# Substitutions in a minibinder against the RuvB C-terminal winged helix domain

Target sequence: MIDNRAYKLLKRIYKKGRLPLLEISQITGVDEAKQPSSITSALKREKFISIWDTDKVIDELGDREWGGYAITLEGRAYVEKRRRETRNFWVPYSITTLVALLSLVTSIAEHWGTIMSWFAS

Starting binder sequence: PSLFARAERNPDNREDVEEAIRLVREKARRVIERADPEDAEDIELMYKRALYNLRYARNRDDKREAIRMLRELQDALN

Structure prediction before any mutation:
């Protein structure tokens, strides 16, 4: 399980599939080119992100420019699972709350005539 | 002096720097072939980070730092 800061970065990468190193550095507050943040280290340790290279070849050996990080299948599954768990908790809770409120409103409405008769006389 | 010492002394010597890159790349490739996937990814990331810093270095001190990163990776792979 990863903390909320790592999850926030993972969701940002999930949305686009990959993120450039500069944008990741802005989110983490660490220059990821110089050293990994604890956030990117945690995501890599869990195998949720992987190296993403751009299409640009930078030398005669065929090395490609390092662009940043891309989300893995494991990372996608984790985001989707965590979103399901959040939705599964809050949606029933929200429905139960709305039903309870509607029941209260209905109860007041049903007794309105009786309540008003108490004051009419 | 060693290849890395020459490259650090004069980071604008493209021949020495490119030879240092080739040396580290070949060693890394051989180690990655035999390494666990996690270790292989760590090695690849160290290599990519060093190349990134060398490519986007703004001055000679930044270039020296990137070459030192290459040397440290080479030493770790031995």
């Amino acid at each position: 399980m990863i903390d909320n800061r790592a999850y926030k970065l993972l969701k940002r990468i999930y949305k686009k599939g990959r993120l450039p190193l500069l944008e990741i550095s802005q989110i983490t507050g660490v220059d990821e080119a110089k050293q990994p943040s604890s956030i990117t280290s945690a995501l890599k340790r869990e195998k949720f992100i992987s190296i993403w290279d751009t299409d640009k070849v930078i030398d005669e050996l065929g090395d490609r420019e390092w662009g940043g990080y891309a989300i893995t299948l494991e990372g996608r599954a984790y985001v989707e699972k965590r979103r399901r768990e959040t939705r599964n908790f809050w949606v029933p809770y929200s429905i139960t709350t709305l039903v309870a409120l509607l029941s209260l409103v209905t109860s007041i409405a049903e007794h309105w005539g009786t309540i008003m008769s108490w004051f009419a006389s | 002096p060693s290849l890395f010492a020459r490259a650090e002394r004069n980071p604008d010597n493209r021949e020495d720097v490119e030879e240092a890159i080739r040396l580290v790349r070949e060693k890394a490739r051989r180690v990655i072939e035999r390494a666990d996937p996690e270790d292989a990814e760590d090695i690849e990331l160290m290599y990519k980070r060093a190349l990134y810093n060398l490519r986007y270095a703004r001055n000679r001190d930044d270039k020296r730092e990137a070459i030192r990163m290459l040397r440290e990776l080479q030493d770790a792979l031995n």

The site on the RuvB domain combined a nonpolar patch (Leu21, Ile51, Trp66) with loops at residues 32–36 and 56–66. The 78-residue binder approached it mainly through helix 3, flanked by helices 2 and 4. All structures and binding effects described here were computed, not measured in a laboratory. Each mutant was compared with the parent sequence, the best design up to that point.

## Arg49Leu and Tyr56His

In binder helix 3, Arg49 hydrogen-bonded to the target backbone at Glu32 and Ala33 and lay against Ala33, Gln35 and Trp66. Binder Tyr56 hydrogen-bonded to target Glu65. The Arg49Leu/Tyr56His mutant was predicted to lose much affinity. No reliable binding arrangement emerged. Short, branched leucine may have fitted arginine's space poorly, although histidine could also have contributed.

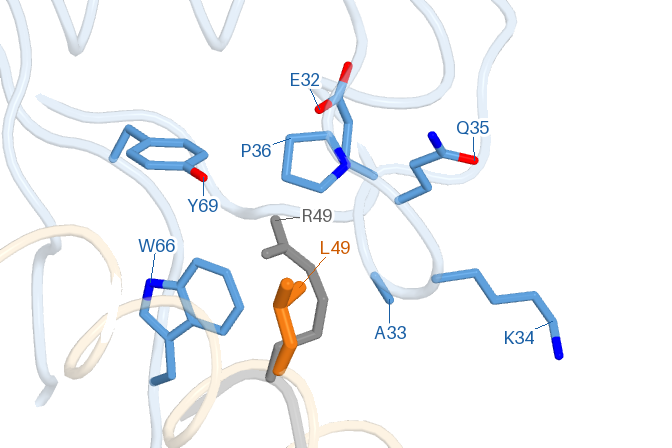
Arg49Leu near target Glu32–Pro36 and Trp66, with the old side chain gray, the new one orange and target residues blue. In every panel, a dashed line is a polar contact in that particular model; a bond that most other predictions lack is treated as absent in the text.

## Arg22Lys and Asn53His

Binder Arg22, in helix 2, rested on target Leu61, while Asn53, in helix 3, hydrogen-bonded to target Lys34 and the Ala33 backbone. For Arg22Lys/Asn53His, binding was expected to be weaker than the parent's. Lysine kept the Leu61 contact, but histidine merely leaned on Lys34. Binder Arg49 also lost its bond to Ala33, and binder Glu38 its salt bridge to target Lys47. The larger ring may have disturbed bonding along the target loop.

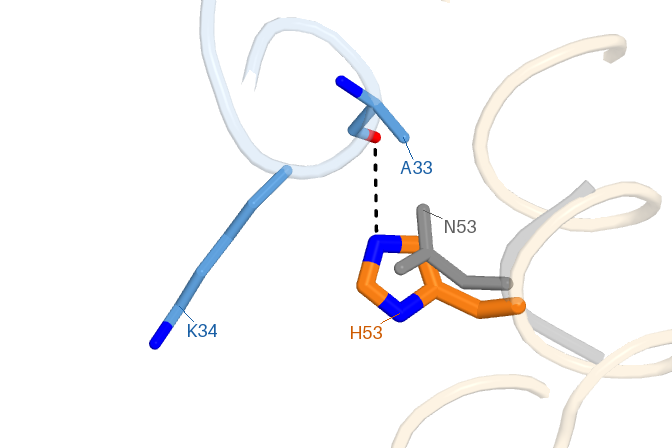
Asn53His beside target Ala33 and Lys34.

## Tyr47Leu and Arg49Phe

Binder Tyr47, in helix 3, touched and hydrogen-bonded to target Asp63, and Arg49 spanned the target's Ala33 loop and Trp66. Judged against the parent, Tyr47Leu/Arg49Phe conferred greatly diminished predicted binding. The complex could not be modelled with confidence. Leucine lacked a hydroxyl for Asp63, and phenylalanine may have been too rigid for position 49.

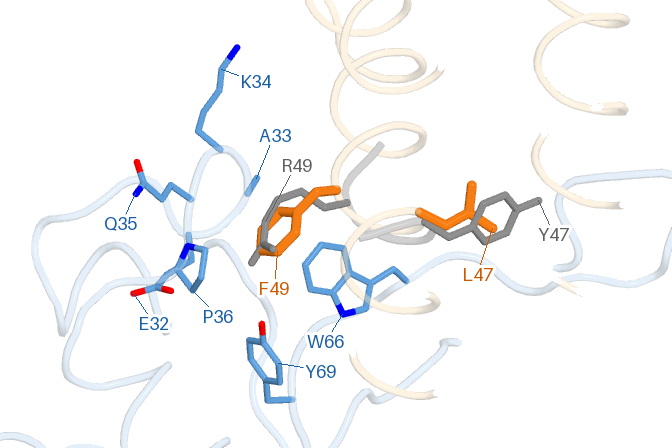
Arg49Phe and Tyr47Leu, shown with target Glu32–Pro36 and Trp66.

## Arg49His and Arg55Glu

Arg49His replaced the binder's contact with the target's Ala33 loop and Trp66. Arg55Glu reversed the charge of a helix 3 residue that touched target Ile58, paired with Glu65 and lay near the like-charged Lys56. The mutant's computed binding was judged far worse, and its placement was uncertain. Histidine may have lacked reach, and glutamate could have repelled target Glu65.

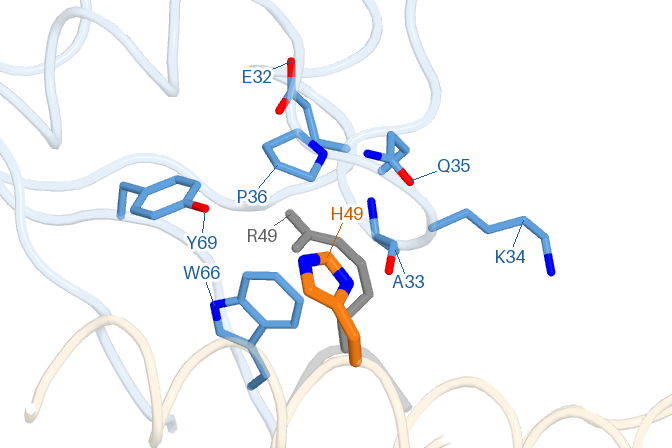
Arg49His with target Glu32–Pro36, Trp66 and Tyr69.

## Arg49Asn and Tyr56Phe

Arg49Asn shortened the binder side chain that reached the target's Ala33 loop, and Tyr56Phe removed the hydroxyl that bonded to target Glu65. This mutant was dropped, with much poorer predicted binding. It yielded no dependable model of the complex. Asparagine was plausibly too short and polar to cover target Ala33 and Trp66.

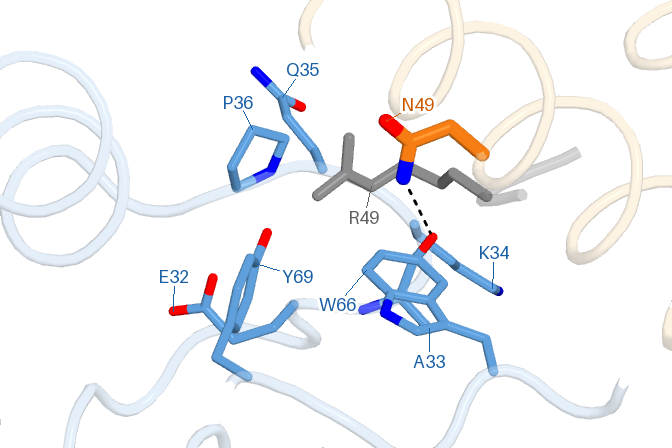
Arg49Asn with target Glu32–Pro36 and Trp66.

## Tyr52Trp and Glu65Asp

Binder Tyr52, in helix 3, lay against target Leu21, Ala33 and Trp66. The binder's own Glu65, in helix 4, formed a salt bridge with target Lys34. There was reason to expect that Tyr52Trp/Glu65Asp made binding neither stronger nor weaker, so the parent was retained. Tryptophan kept tyrosine's contacts and reached target Leu22, suggesting room for a larger aromatic ring. Aspartate lost the salt bridge, and the links to target Lys47 and from binder Arg49 to the Ala33 backbone also lapsed.

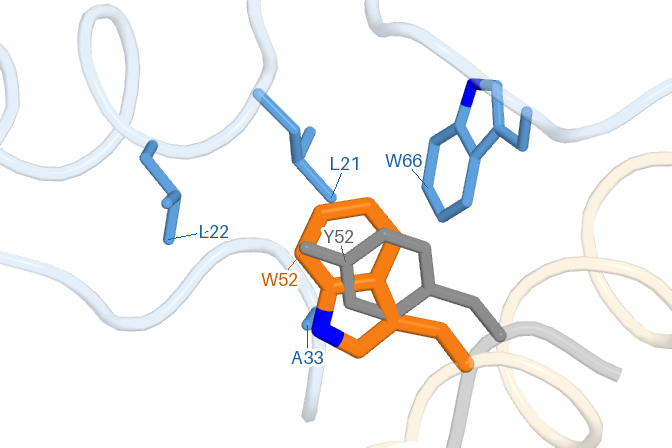
Tyr52Trp among target Leu21, Leu22, Ala33 and Trp66.

## Arg55Lys and Glu65Pro

Binder Arg55 contacted target Ile58 and Glu65, close to Lys56, and binder Glu65 paired with target Lys34. The Arg55Lys/Glu65Pro mutant was predicted to keep the parent's affinity and was not adopted. Lysine preserved the Ile58 contact and salt bridge without approaching Lys56, while proline made no lasting target contact. Other contacts came and went. The bridge to Lys34 again appeared dispensable.

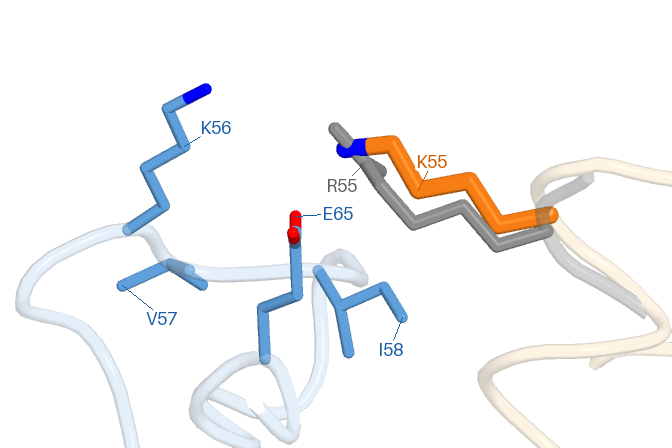
Arg55Lys near target Lys56, Ile58 and Glu65.

## Glu44Lys and Tyr56Phe

Binder Glu44, in helix 3, touched target Ile51 near the like-charged Asp53, and Tyr56 bonded to target Glu65. For Glu44Lys/Tyr56Phe, binding was expected to be on par with that of the parent, which stayed in place. Lysine only grazed Ile51, and phenylalanine only grazed Glu65. Removing the charge repulsion brought no evident net benefit. Tolerance of Phe56 here pointed to Asn49 as the likelier problem in the earlier pairing.

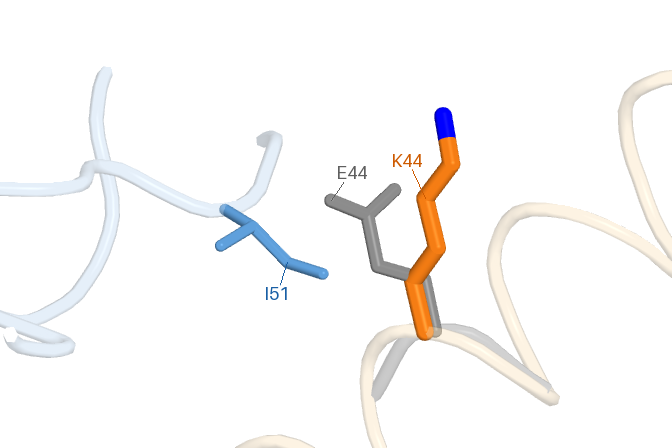
Glu44Lys beside target Ile51.

## Arg49Met and Ala76Glu

Binder Arg49 bonded to the target's Glu32–Ala33 backbone and touched Trp66, whereas Ala76, in helix 4, had no stable target contact. Arg49Met/Ala76Glu conferred no appreciable change in predicted binding and was not carried forward. Methionine nestled against target Ala33, Lys34, Pro36 and Trp66, and glutamate stayed out of the interface. A long, flexible, nonpolar side chain apparently could substitute for arginine without its hydrogen bonds.

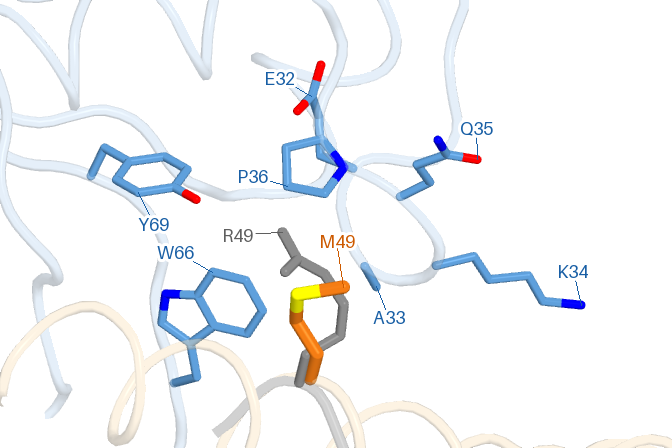
Arg49Met with target Ala33, Lys34, Pro36 and Trp66.

## Asp42Glu and Lys48Asn

In binder helix 3, Asp42 paired with target Lys44. Lys48 lay across target Ile51 and Trp66 and formed a salt bridge with Asp53. Computed binding of Asp42Glu/Lys48Asn was judged far worse, with no trustworthy docked structure. Glutamate preserved the charge at 42, so the likelier cause was asparagine, which lacked both lysine's charge and its long hydrocarbon stem.

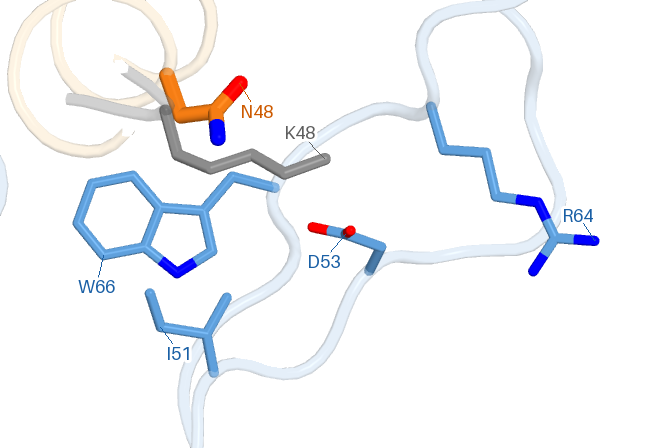
Lys48Asn near target Ile51, Asp53 and Trp66.

## Pro1Ser and Arg49Met

Pro1, at the binder's N-terminus, made no persistent target contact, and Arg49 engaged the target's Ala33 loop and Trp66. The Pro1Ser/Arg49Met mutant was a keeper: it was predicted to bind better and became the parent sequence. Methionine again fitted against target Ala33, Lys34, Pro36 and Trp66, serine remained outside the interface, and binder Glu38 released target Lys47. Nonpolar packing may have helped, but the contacts did not explain why Met49 fared better with Ser1 than with Glu76.

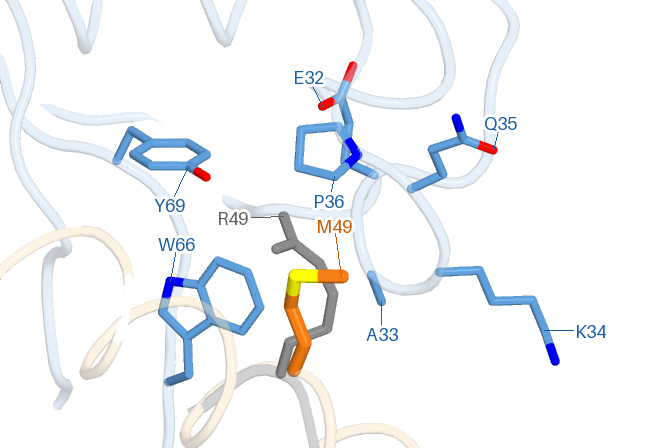
Arg49Met against target Ala33–Pro36 and Trp66.

## Leu45Val and Tyr52Arg

Binder Leu45, in helix 3, touched target Lys44, Ile51 and Trp66, and Tyr52 covered target Leu21, Ala33 and Trp66. Leu45Val/Tyr52Arg was expected to make binding much weaker than that of the new parent. Valine reached only Ile51. Arginine touched Leu21 and bonded to the Trp66 backbone, while binder Glu41 lost a salt bridge to target Lys44. Both positions had stopped packing against Trp66, a likely source of the loss.

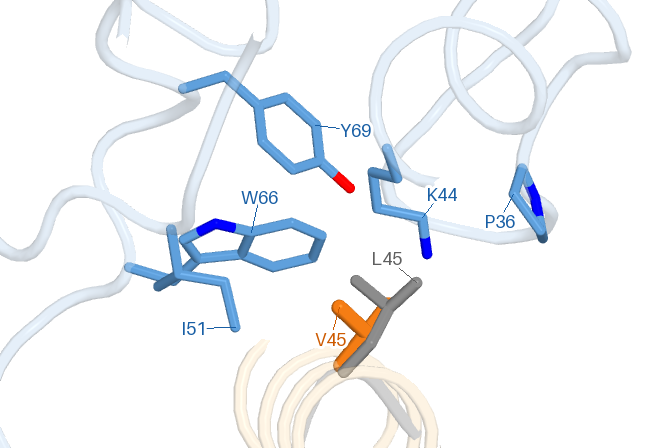
Leu45Val near target Lys44, Ile51 and Trp66.

## Glu41Asp and Asn53Trp

In the parent's helix 3, Glu41 paired with target Lys44, and Asn53 bonded to the target's Ala33 backbone. The Glu41Asp/Asn53Trp mutant was predicted to lose much of its affinity. Its position on the target was unresolved. Aspartate may have fallen short of Lys44, and tryptophan may have crowded the loop.

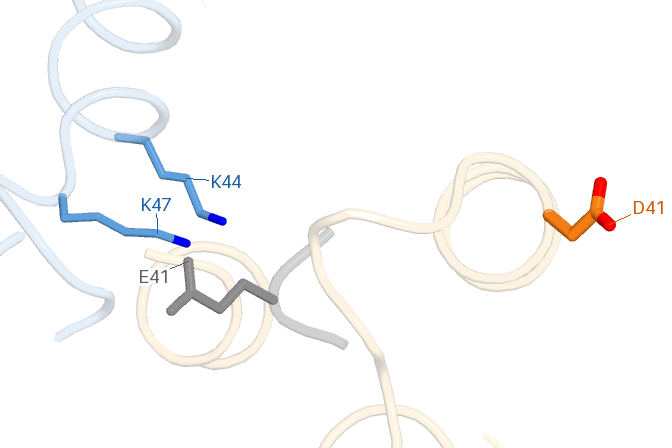
Glu41Asp with target Lys44 and Lys47, the mutant overlaid on the parent's pose.

## Met49Gln and Tyr52Glu

Binder Met49 contacted target Ala33, Lys34, Pro36 and Trp66, and Tyr52 contacted target Leu21, Ala33 and Trp66. For Met49Gln/Tyr52Glu, binding was expected to be far weaker. Glutamine retained only Trp66, glutamate lost Leu21, and binder Tyr56 lost its bond to target Glu65. Glutamine is about as long as methionine, suggesting that length alone was insufficient, although placing a charge on this nonpolar patch could also have been responsible.

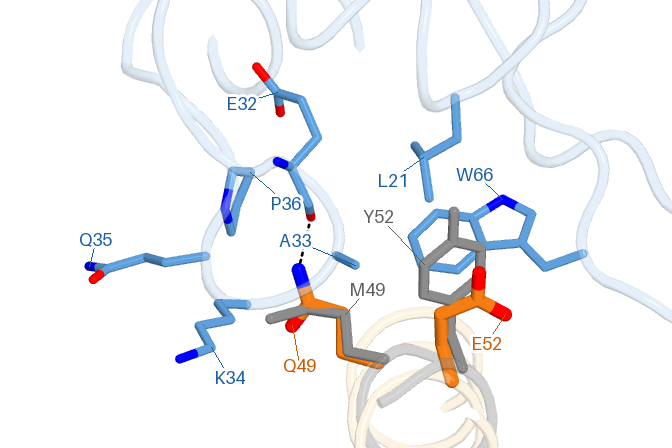
Met49Gln and Tyr52Glu with target Leu21, Glu32–Pro36 and Trp66.

## Leu51Asn and Asn53Asp

Binder Leu51, in helix 3, rested against target Asp63, and Asn53 bonded to the target's Ala33 backbone. Judged against the parent, Leu51Asn/Asn53Asp conferred sharply diminished predicted binding. No convincing bound structure was obtained. Aspartate cannot donate a hydrogen bond to a backbone carbonyl as asparagine can, and losing leucine may have weakened packing or the helix itself.

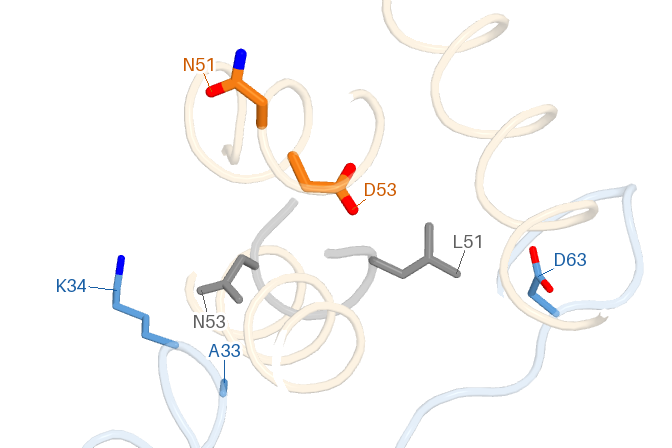
Asn53Asp and Leu51Asn with target Ala33, Lys34 and Asp63, the mutant overlaid on the parent's pose.

## Glu18Leu and Arg55His

Binder Glu18, in helix 2, had no consistent target contact. Arg55 touched target Ile58 and lay near the like-charged Lys56. Computed binding of Glu18Leu/Arg55His was judged better, and both substitutions were kept. Leucine settled against target Glu60, which also gained a salt bridge from binder Arg14. Histidine retained Ile58 without the repulsion from Lys56, and binder Glu44 no longer approached target Asp53. Relief of like-charge encounters plausibly helped, but neither substitution was tested alone.

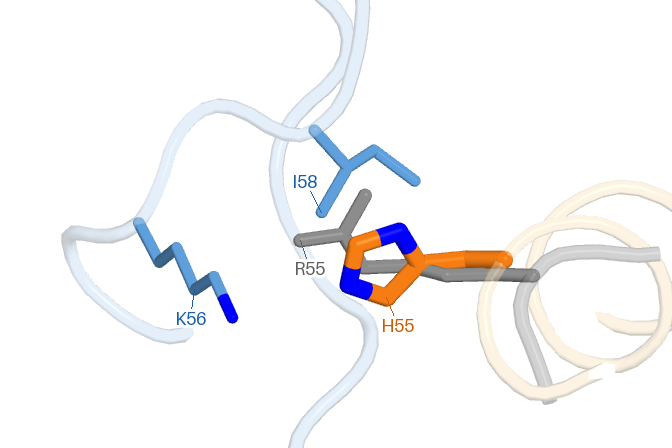
Arg55His beside target Lys56 and Ile58.

## Final design and target preferences

Best sequence overall: SSLFARAERNPDNREDVLEAIRLVREKARRVIERADPEDAEDIELMYKMALYNLHYARNRDDKREAIRMLRELQDALN

This design carried Pro1Ser, Glu18Leu, Arg49Met and Arg55His. It was predicted to bind far better than the starting binder, through a confidently modelled interface.

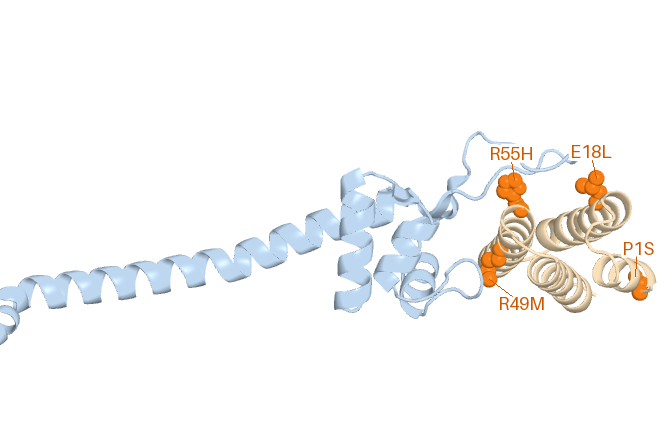
The final complex, with the target pale blue, the binder pale orange and side chains differing from the start as orange spheres.

Because substitutions came in pairs, preferences at single positions remained inferences. The predictions favored a helix 3 that enclosed target Trp66 with Leu45, the stem of Lys48, a long and flexible Met49, and an aromatic Tyr52 or Trp52. Around this core they favored a positive charge at binder position 48 for target Asp53, Asn53 for the target's Ala33 backbone, Glu41 for target Lys44, and Tyr47 and Leu51 against target Asp63. In helix 2, Arg25 anchored target Leu61 and Asp63, while Arg14 and an uncharged Leu18 suited target Glu60. His55 covered target Ile58 with little charge near Lys56.

The predictions disfavored mutants with short, rigid or neutral polar side chains at binder position 49, charges at 52, smaller residues at 45 or 48, and rings or an acid at 53. Binder Glu44, Glu65 and the Tyr56 hydroxyl appeared more open to change.